# Shaping a minibinder for LST8

The target was the metazoan Target of rapamycin complex subunit lst8 (LST8).

Target sequence: MDQGIVLVTGGYDHSLKFWYPHDGVCYRTIPHPDSQVNQLAITPDKRCLVSAAYQQIRMYDIKSSDQTPVYVFEGMTKNVTSVGFYDNGQFMYSGGEDCMARIWDLRGSNQQCQRLFQVSSPVNCMCLHPNQATLIVGDQSGTVHVWDLTTDYNEQLIPEPEVSIHSVHIDPDGAYLAAVNSKGICYVWSLTSSGSTQPITLTPRTKTASHKKYALKCVFSPDSSLLATTSADGTCKVWSTADFSLRNTLKREADKWVWDCAFSCDSQYIFTASDHVARLWHVEQSSPIREYQGHSKAITSIAYSDRQ

Starting binder sequence: MSVIDKVLNEALERFAGLEYIEQMKELDKFLEKKMKEYGLDDKDESDITIRFLHTLADWEYKANR

Computed backbone of the complex, before any changes:
Amino acid sequence: MDQGIVLVTGGYDHSLKFWYPHDGVCYRTIPHPDSQVNQLAITPDKRCLVSAAYQQIRMYDIKSSDQTPVYVFEGMTKNVTSVGFYDNGQFMYSGGEDCMARIWDLRGSNQQCQRLFQVSSPVNCMCLHPNQATLIVGDQSGTVHVWDLTTDYNEQLIPEPEVSIHSVHIDPDGAYLAAVNSKGICYVWSLTSSGSTQPITLTPRTKTASHKKYALKCVFSPDSSLLATTSADGTCKVWSTADFSLRNTLKREADKWVWDCAFSCDSQYIFTASDHVARLWHVEQSSPIREYQGHSKAITSIAYSDRQ
Amino acid sequence: MSVIDKVLNEALERFAGLEYIEQMKELDKFLEKKMKEYGLDDKDESDITIRFLHTLADWEYKANR
């Protein structure tokens, strides 16, 4: 089995499950007591998994047989909704319902919150620009914050006031920012940047009524050619980034909410968190390739990292 | 108390004790009826559903302490 492949799911059943992607077998289950899993993230070196939880971020060693966290980050007062890494895993960012975005210094033995950014509404989502110096924060009031980590300057985008932003993402080429909201609308901006030290200019590119219900996740494919959106309407839709036209709709009749999705590194496959079942799809096909069954409640987050 | 809060509280009272799959099926049927009764839209249905799930998770957290 390829040592570089990690597929982890978590959600409301208070468990983390690790799967062999090829055959759909769950080979490890870690209890996640006292909190649902809100989001998962894998460190760039594929050694650790973090889970965003109520008042905590829990860190686990992926290769260990130990079922307890190797570290627990504290100081948050409500649910942590988003976690991620930058600068090759030397720093972690987090955001939560306590209206705070945080930067954590992971260098050395000290795991300290280095910086705080307060917004006026609960944080739902965050992503990092490929320049490693710009953090995007989406909140419940419908605001998308563009936080320059080098200057501490903050710019705000408000595509639709009082319509909660649920997910934001920038493609790996840095050409587009996508945001999805609680009305199922996907907003896309074109980004222009001349490097890591230059301001990013955001220009409206498109607005698409992607779903009729809550849109829960948006994510660009690793090759920047596709955008995936998931929704409470039971679908994951795949859009071309060339013209943002719909290429495919991934749906099963029994699915109610698709909470999350993740692309394979070759951009040919996508995993969906389809209620209590995770599914693997080829991006151009209408039927799933494989199902990952074992969770007893909704899966809210998928973390996938394949060979590199 | 808003209509949304009233519908949410009734859903919690009626369905919180059900097994997940049955719980979600009953919630969907209940909300379909309430949407017609109160003129709620798809965003309202989604809002109630997510608040229902979060409230149950909070109750499980408190019950385990």
């Amino acid at each position: 089995m390829d040592q570089g492949i990690v597929l982890v799911t978590g959600g409301y059943d208070h468990s983390l499950k690790f799967w062999y992607p090829h055959d759909g077998v769950c080979y490890r289950t870690i209890p996640h007591p006292d909190s649902q899993v809100n989001q998962l993230a894998i460190t760039p070196d594929k050694r650790c998994l973090v889970s965003a939880a109520y008042q905590q971020i829990r860190m686990y060693d992926i290769k260990s047989s130990d079922q307890t966290p190797v570290y627990v980050f504290e100081g948050m007062t409500k649910n942590v909704t988003s976690v991620g890494f930058y600068d090759n895993g030397q720093f972690m960012y987090s955001g939560g319902e306590d209206c705070m975005a945080r930067i954590w210094d992971l260098r050395g033995s000290n795991q300290q919150c280095q910086r705080l950014f307060q917004v006026s509404s609960p944080v739902n989502c965050m992503c990092l620009h490929p320049n490693q110096a710009t953090l995007i924060v989406g909140d419940q009031s419908g605001t998308v914050h563009v936080w320059d980590l080098t200057t501490d300057y903050n710019e705000q985008l408000i595509p639709e006031p009082e319509v909660s932003i649920h997910s934001v993402h920038i493609d790996p080429d840095g050409a587009y920012l996508a945001a999805v909201n609680s009305k199922g609308i996907c907003y896309v901006w074109s980004l222009t940047s001349s490097g890591s030290t230059q301001p990013i200019t955001l220009t409206p590119r498109t607005k698409t009524a992607s779903h009729k219900k809550y849109a829960l996740k948006c994510v660009f494919s690793p090759d920047s050619s596709l955008l995936a959106t998931t929704s409470a309407d039971g679908t994951c839709k795949v859009w071309s980034t060339a013209d943002f036209s719909l290429r495919n709709t991934l749906k099963r009749e029994a699915d109610k909410w698709v909470w999350d999705c993740a692309f394979s590194c070759d951009s040919q496959y996508i995993f969906t968190a389809s209620d209590h079942v995770a599914r693997l799809w080829h991006v151009e096909q209408s039927s799933p390739i494989r199902e990952y069954q074992g969770h007893s409640k909704a899966i809210t987050s998928i973390a996938y990292s394949d060979r590199q | 108390m808003s209509v949304i809060d009233k519908v949410l509280n009734e859903a919690l009272e009626r369905f919180a004790g059900l097994e997940y799959i049955e719980q979600m099926k009953e919630l969907d049927k209940f909300l379909e009826k309430k949407m017609k009764e109160y003129g709620l839209d798809d965003k309202d249905e989604s809002d109630i559903t997510i608040r229902f799930l979060h409230t149950l998770a909070d109750w499980e957290y408190k019950a385990n302490r």

Every structure and binding outcome described here was predicted by computation, and none was measured.

## The contacts at target Ser182 and Asp275

The first variant, K43D, reversed the charge of binder Lys43, a helix 3 residue that rested against target Ser182. It scored below the starting design, which remained the incumbent, the best design so far. The variant could not be placed reliably on the target, so no contacts explained the loss, although a negative charge may have been unwelcome here.

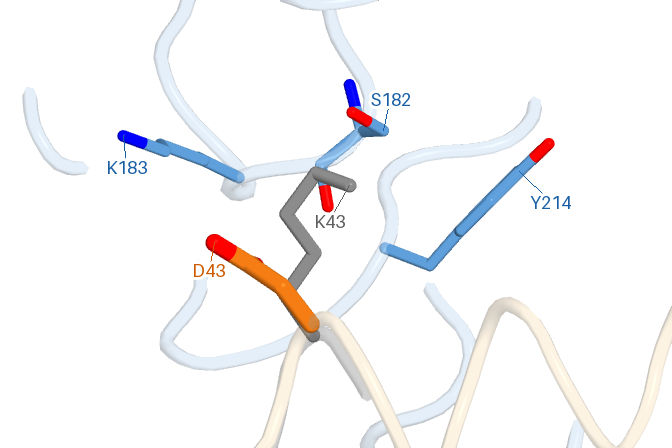
K43D beside target Ser182, Lys183 and Tyr214, with the old side chain in gray, the new one in orange and target residues in blue. Only one of the repeated predictions is pictured each time, with dashes for its possible hydrogen bonds; the text counts only contacts that most of the models share.

Y20D replaced binder Tyr20 in helix 2, which hydrogen-bonded to target Asp275 and lay against that residue, His276, Lys297 and Ala298. The modelled interface deteriorated sharply, and no dependable bound arrangement emerged. Aspartate probably failed to cover the surface under the ring while also bringing a like charge toward target Asp275.

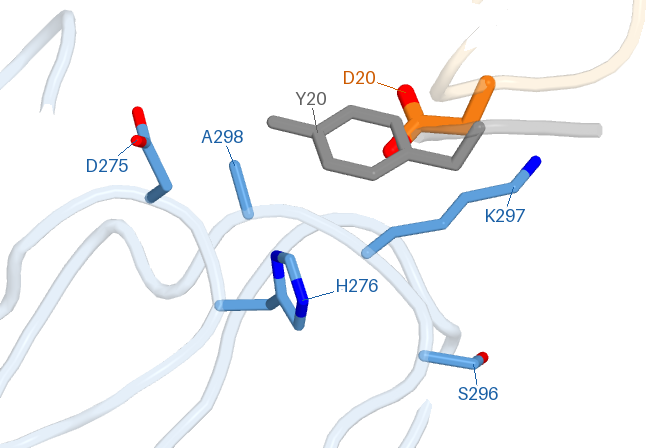
Y20D with target Asp275, His276, Lys297 and Ala298.

Y20E put a longer acidic side chain in place of the same tyrosine. It too scored far below the incumbent and left the binder's position uncertain. Extra reach apparently could not make up for the missing ring and hydroxyl.

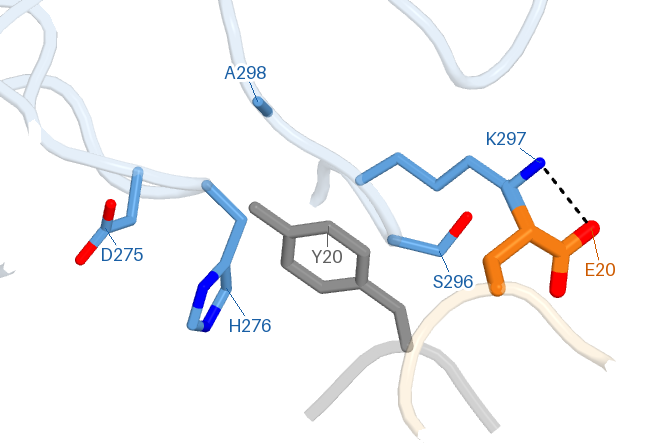
Y20E with target Asp275, His276, Lys297 and Ala298.

## The patch around target Tyr12, His14 and Gln36

A57S added a hydroxyl to binder Ala57 in helix 3, which only grazed target Tyr12 and Gln36. The modelled interface improved, and this variant became the incumbent. Ser57 hydrogen-bonded to target His14 and Gln36, while binder Tyr20 gained a hydrogen bond to the backbone of target Ala298. Serine likely satisfied its polar neighbours while adding very little bulk.

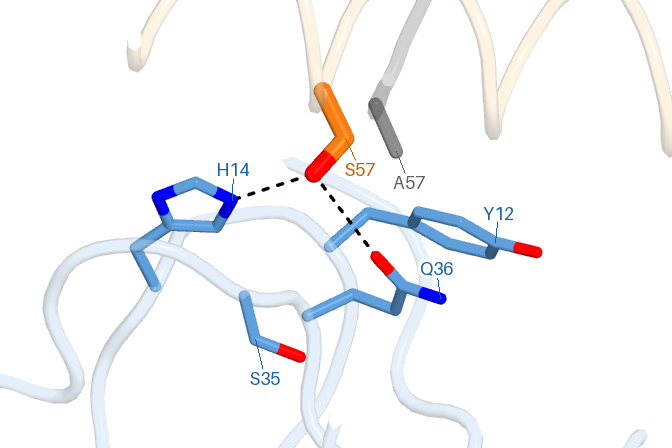
A57S among target Tyr12, His14, Ser35 and Gln36.

One helical turn away, H54N changed binder His54, which in the incumbent leaned on target Tyr12 and hydrogen-bonded to Gln36. The mutation was predicted to stabilize the complex and was carried forward. Asn54 kept those contacts and also hydrogen-bonded to target Tyr12. Its compact amide, both a donor and an acceptor, may have matched the spacing of these partners better than the histidine ring.

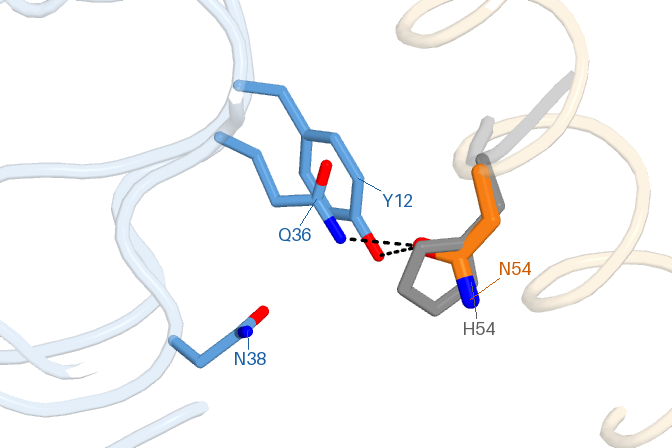
H54N near target Tyr12, Gln36 and Asn38.

## Along helix 3 and out to the scaffold

S46A removed the hydroxyl from binder Ser46, which sat in helix 3 against target Tyr214 and Trp257. The variant scored about level with the incumbent and was not kept. Ala46 touched the same rings, suggesting that the hydroxyl was dispensable, although binder Asp47 lost its hydrogen bond to target Tyr214.

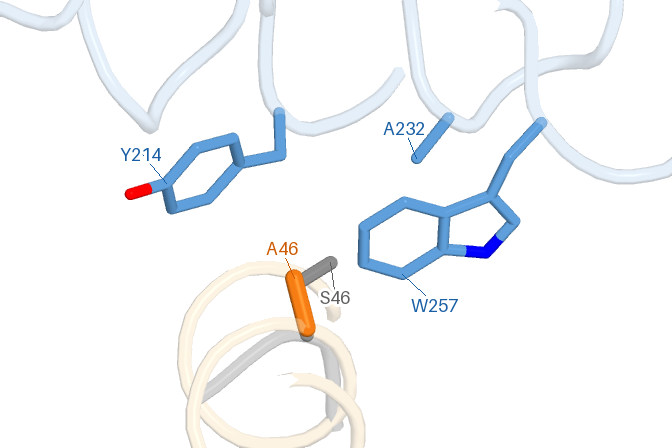
S46A beside target Tyr214, Ala232 and Trp257.

Near the end of helix 3, Y61N replaced binder Tyr61, which lay against target Asp34. Predicted stability was essentially unchanged, and the incumbent stayed. Asn61 still touched target Asp34 and hydrogen-bonded to His14 and to the backbone of Asp34 and Ser35, while binder Glu60 gained contact with target His14. New hydrogen bonds at an exposed site may merely replace those made with water.

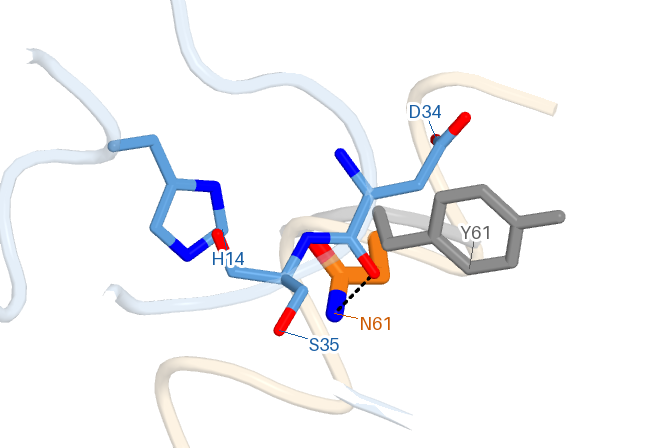
Y61N with target His14, Asp34 and Ser35.

At the other end of the helix, D42N neutralized binder Asp42, which contacted target Lys213. The modelled interface held steady, and the mutation was set aside. Asn42 retained that contact and hydrogen-bonded to the backbone of target Lys212. The added bond may have been offset by weaker attraction to these lysines.

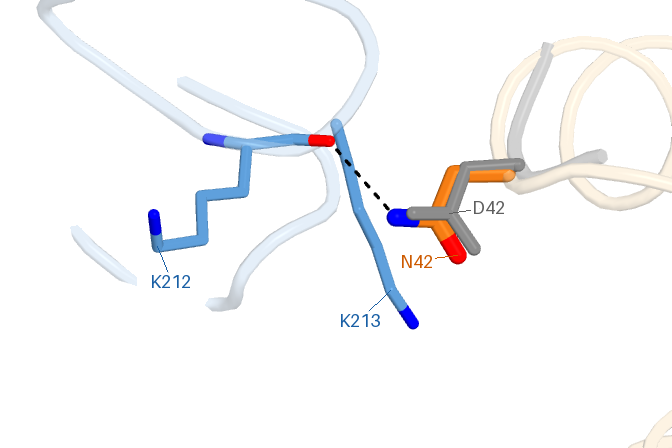
D42N next to target Lys212 and Lys213.

I4V shortened binder Ile4 in helix 1, which had no consistent contact with the target. It scored much like the incumbent and was not adopted. Val4 also stayed off the interface, and the scaffold presumably tolerated the missing carbon.

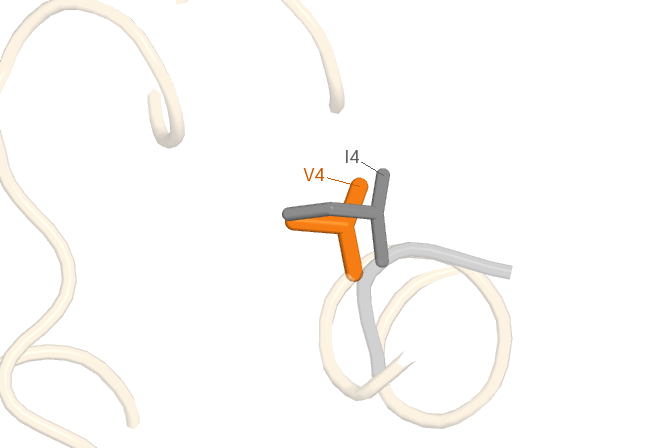
I4V, with no target residue close enough to be drawn.

K43N placed a neutral amide where binder Lys43 met target Ser182. It made no appreciable difference to predicted stability, so lysine remained. Asn43 rested on target Tyr214, binder Asp47 lost its hydrogen bond to that tyrosine, and binder Ser57 gained contact with target Tyr12. This suggested that K43D had suffered more from gaining a negative charge than from losing a positive one.

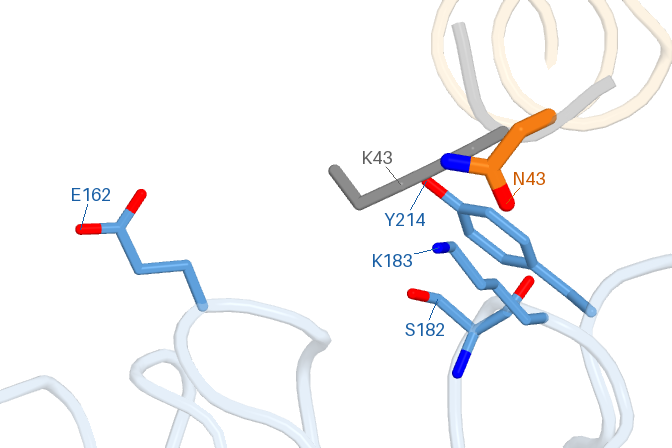
K43N among target Glu162, Ser182, Lys183 and Tyr214.

Y61F took the hydroxyl off binder Tyr61, the neighbour of target Asp34. The variant roughly matched the incumbent without displacing it. Phe61 preserved the contact, and binder Ser57 again settled against target Tyr12. The tyrosine hydroxyl seemed to contribute little.

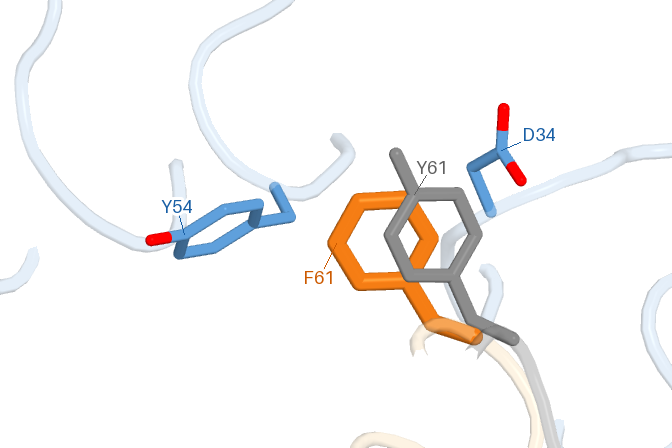
Y61F near target Asp34 and Tyr54.

## The aromatic surface at target Tyr214 and Trp257, and its flanks

S46F+T49M+I50F+Y61K altered a long stretch of helix 3. Binder Ser46 and Ile50 had touched target Tyr214 and Trp257, binder Thr49 had touched Trp257, and binder Tyr61 had met target Asp34. The combination was predicted to destabilize the complex and was dropped. Phe46 reached target Leu216 in addition to both rings, and Met49 and Lys61 kept their predecessors' partners. Phe50, however, left those rings and only brushed target Tyr12 and Glu97, while binder Asp47 lost its hydrogen bond to target Tyr214. Poorer packing at position 50 was a plausible cause, but no mutation was tested separately.

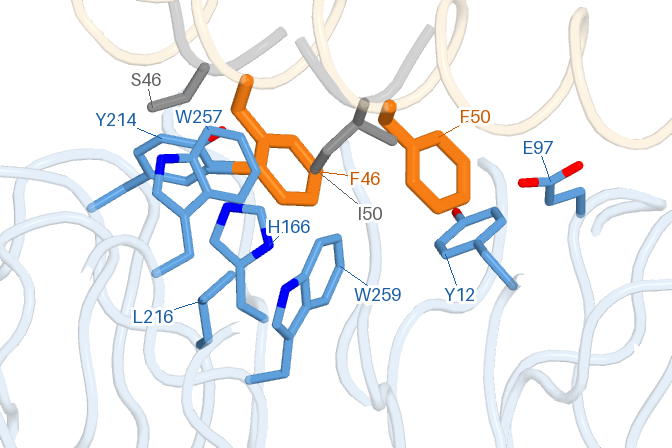
S46F+I50F with target Tyr12, Glu97, Tyr214, Leu216, Trp257 and Trp259.

I21S+S46I+N54W+Y61K spanned helices 2 and 3. Binder Ile21 had rested on target His276, Ser46 on target Tyr214 and Trp257, and Tyr61 on target Asp34, while Asn54 had hydrogen-bonded to target Tyr12 and Gln36. The variant scored far below the incumbent, and its placement was too uncertain to assign contacts. Tryptophan may have crowded the polar patch, or isoleucine the aromatic surface, but the effects could not be separated.

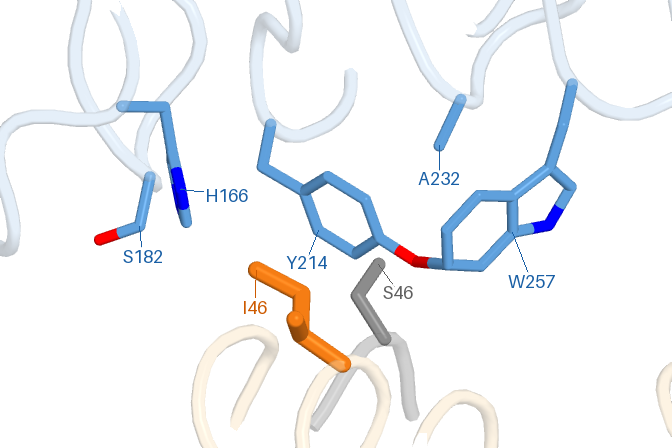
S46I with target His166, Ser182, Tyr214 and Trp257.

E60S shortened and neutralized binder Glu60 in helix 3, which formed a salt bridge with target Lys297. The modelled interface neither improved nor deteriorated, and glutamate was retained. Ser60 made no lasting target contact, so the bridge was probably worth little, as is common for ion pairs exposed to water.

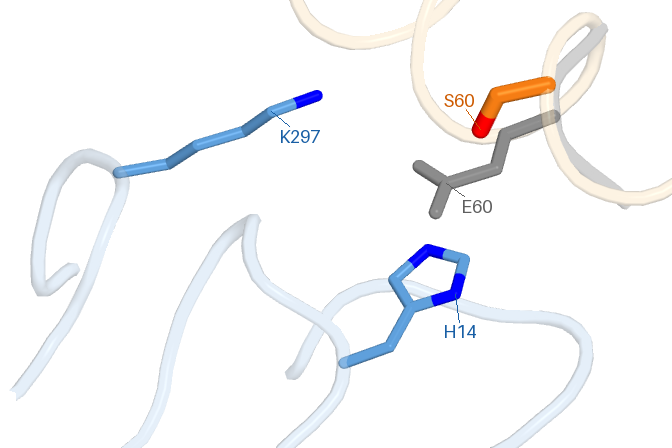
E60S near target His14 and Lys297.

I21D+D42N+S46A+Y61N joined a new helix 2 mutation to three tried earlier. Binder Ile21 had contacted target His276, Asp42 target Lys213, Ser46 target Tyr214 and Trp257, and Tyr61 target Asp34. This variant scored above the incumbent and replaced it, carrying all four mutations forward.

Asp21 only skimmed target His276, whereas the other new residues preserved the old contacts. Asn42 also hydrogen-bonded to the backbone of target Lys212, and Asn61 to that of target Asp34. Binder Asp28 lost its salt bridge to target Lys256, and binder Asp47 its hydrogen bond to target Tyr214. Small benefits from individually neutral mutations may have added up, or Asp21 may have helped in a way the contacts did not reveal.

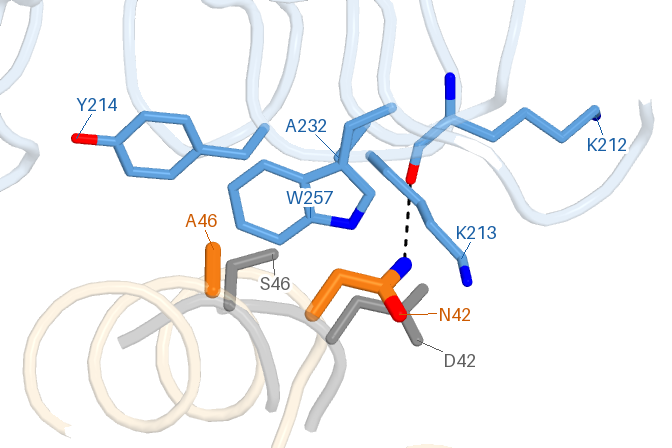
S46A+D42N with target Lys212, Lys213, Tyr214 and Trp257.

## The loops bearing target Asp275 and Gln36

Y20E+N42D+I50L+N61A again involved both contacting helices. Binder Tyr20 had hydrogen-bonded to target Asp275 and the Ala298 backbone, and Ile50 had lain across target Tyr214, Trp257 and Trp259. Binder Asn42 and Asn61 had bonded to the target backbone at Lys212 and Asp34, respectively. The set was predicted to destabilize the complex greatly and was discarded.

All of those hydrogen bonds disappeared. Glu20 touched only target Lys297, Asp42 scarcely reached target Lys212 and Lys213, Leu50 held the tryptophans but lost target Tyr214, and Ala61 still met target Asp34. Binder Ala46 lost contact with target Trp257, although binder Asp28 regained its bridge to target Lys256. Y20E had been very damaging alone and was the likeliest cause, though the others may have contributed.

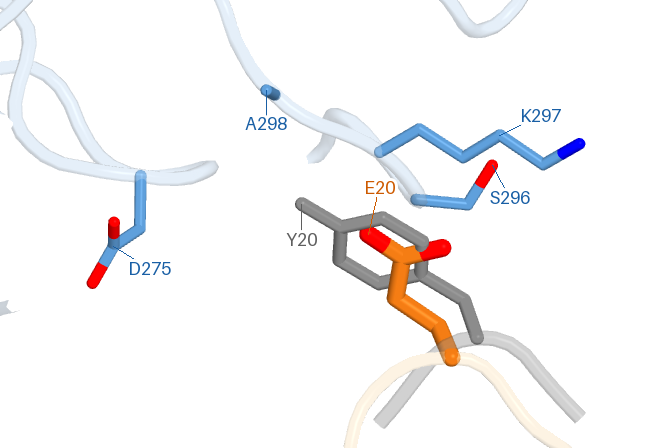
Y20E beside target Asp275, Ser296, Lys297 and Ala298.

S57T added a methyl group to binder Ser57, which nestled against target Gln36 and hydrogen-bonded to its side chain, its backbone and target His14. The modelled interface deteriorated, so serine stayed. Thr57 pressed against target His14 and Ser35 without those hydrogen bonds. The branch probably kept the hydroxyl from pointing toward its partners.

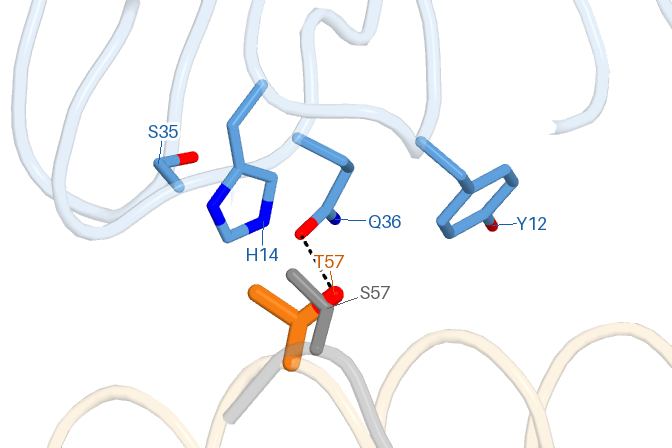
S57T among target Tyr12, His14, Ser35 and Gln36.

## The interface as a whole

The best design carried I21D+D42N+S46A+H54N+A57S+Y61N. It scored far above the starting design, and its interface was predicted with confidence.

Final binder sequence: MSVIDKVLNEALERFAGLEYDEQMKELDKFLEKKMKEYGLDNKDEADITIRFLNTLSDWENKANR

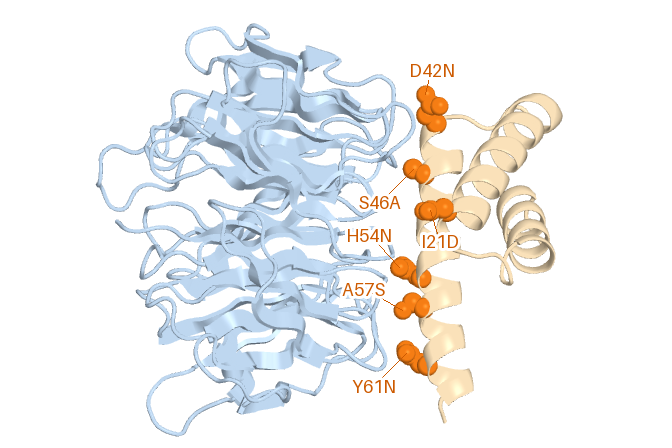
The whole final complex, with the target in pale blue, the binder in pale orange and side chains that differ from the start as orange spheres.

The predictions favored a binder that engaged three regions. In helix 2, they favored tyrosine at position 20, offering a ring and a hydroxyl to target Asp275, Lys297 and Ala298. In helix 3, the best design covered target Tyr214, Trp257 and Trp259 with a small residue at 46 alongside Thr49, Ile50 and Leu53, although the latter three were never varied alone. Farther along, the predictions favored compact hydrogen-bonding side chains: Asn54 for target Tyr12 and Gln36, and Ser57 for target His14 and Gln36.

Binder positions 42, 60 and 61 were more tolerant, and asparagines at 42 and 61 were favored only as part of a combination with Asp21 and Ala46. The predictions argued against acidic residues at binder position 20, aspartate at 43 and threonine at 57. Less certainly, since the evidence came from combined mutations, they also disfavored bulkier side chains at 46, 50 and 54.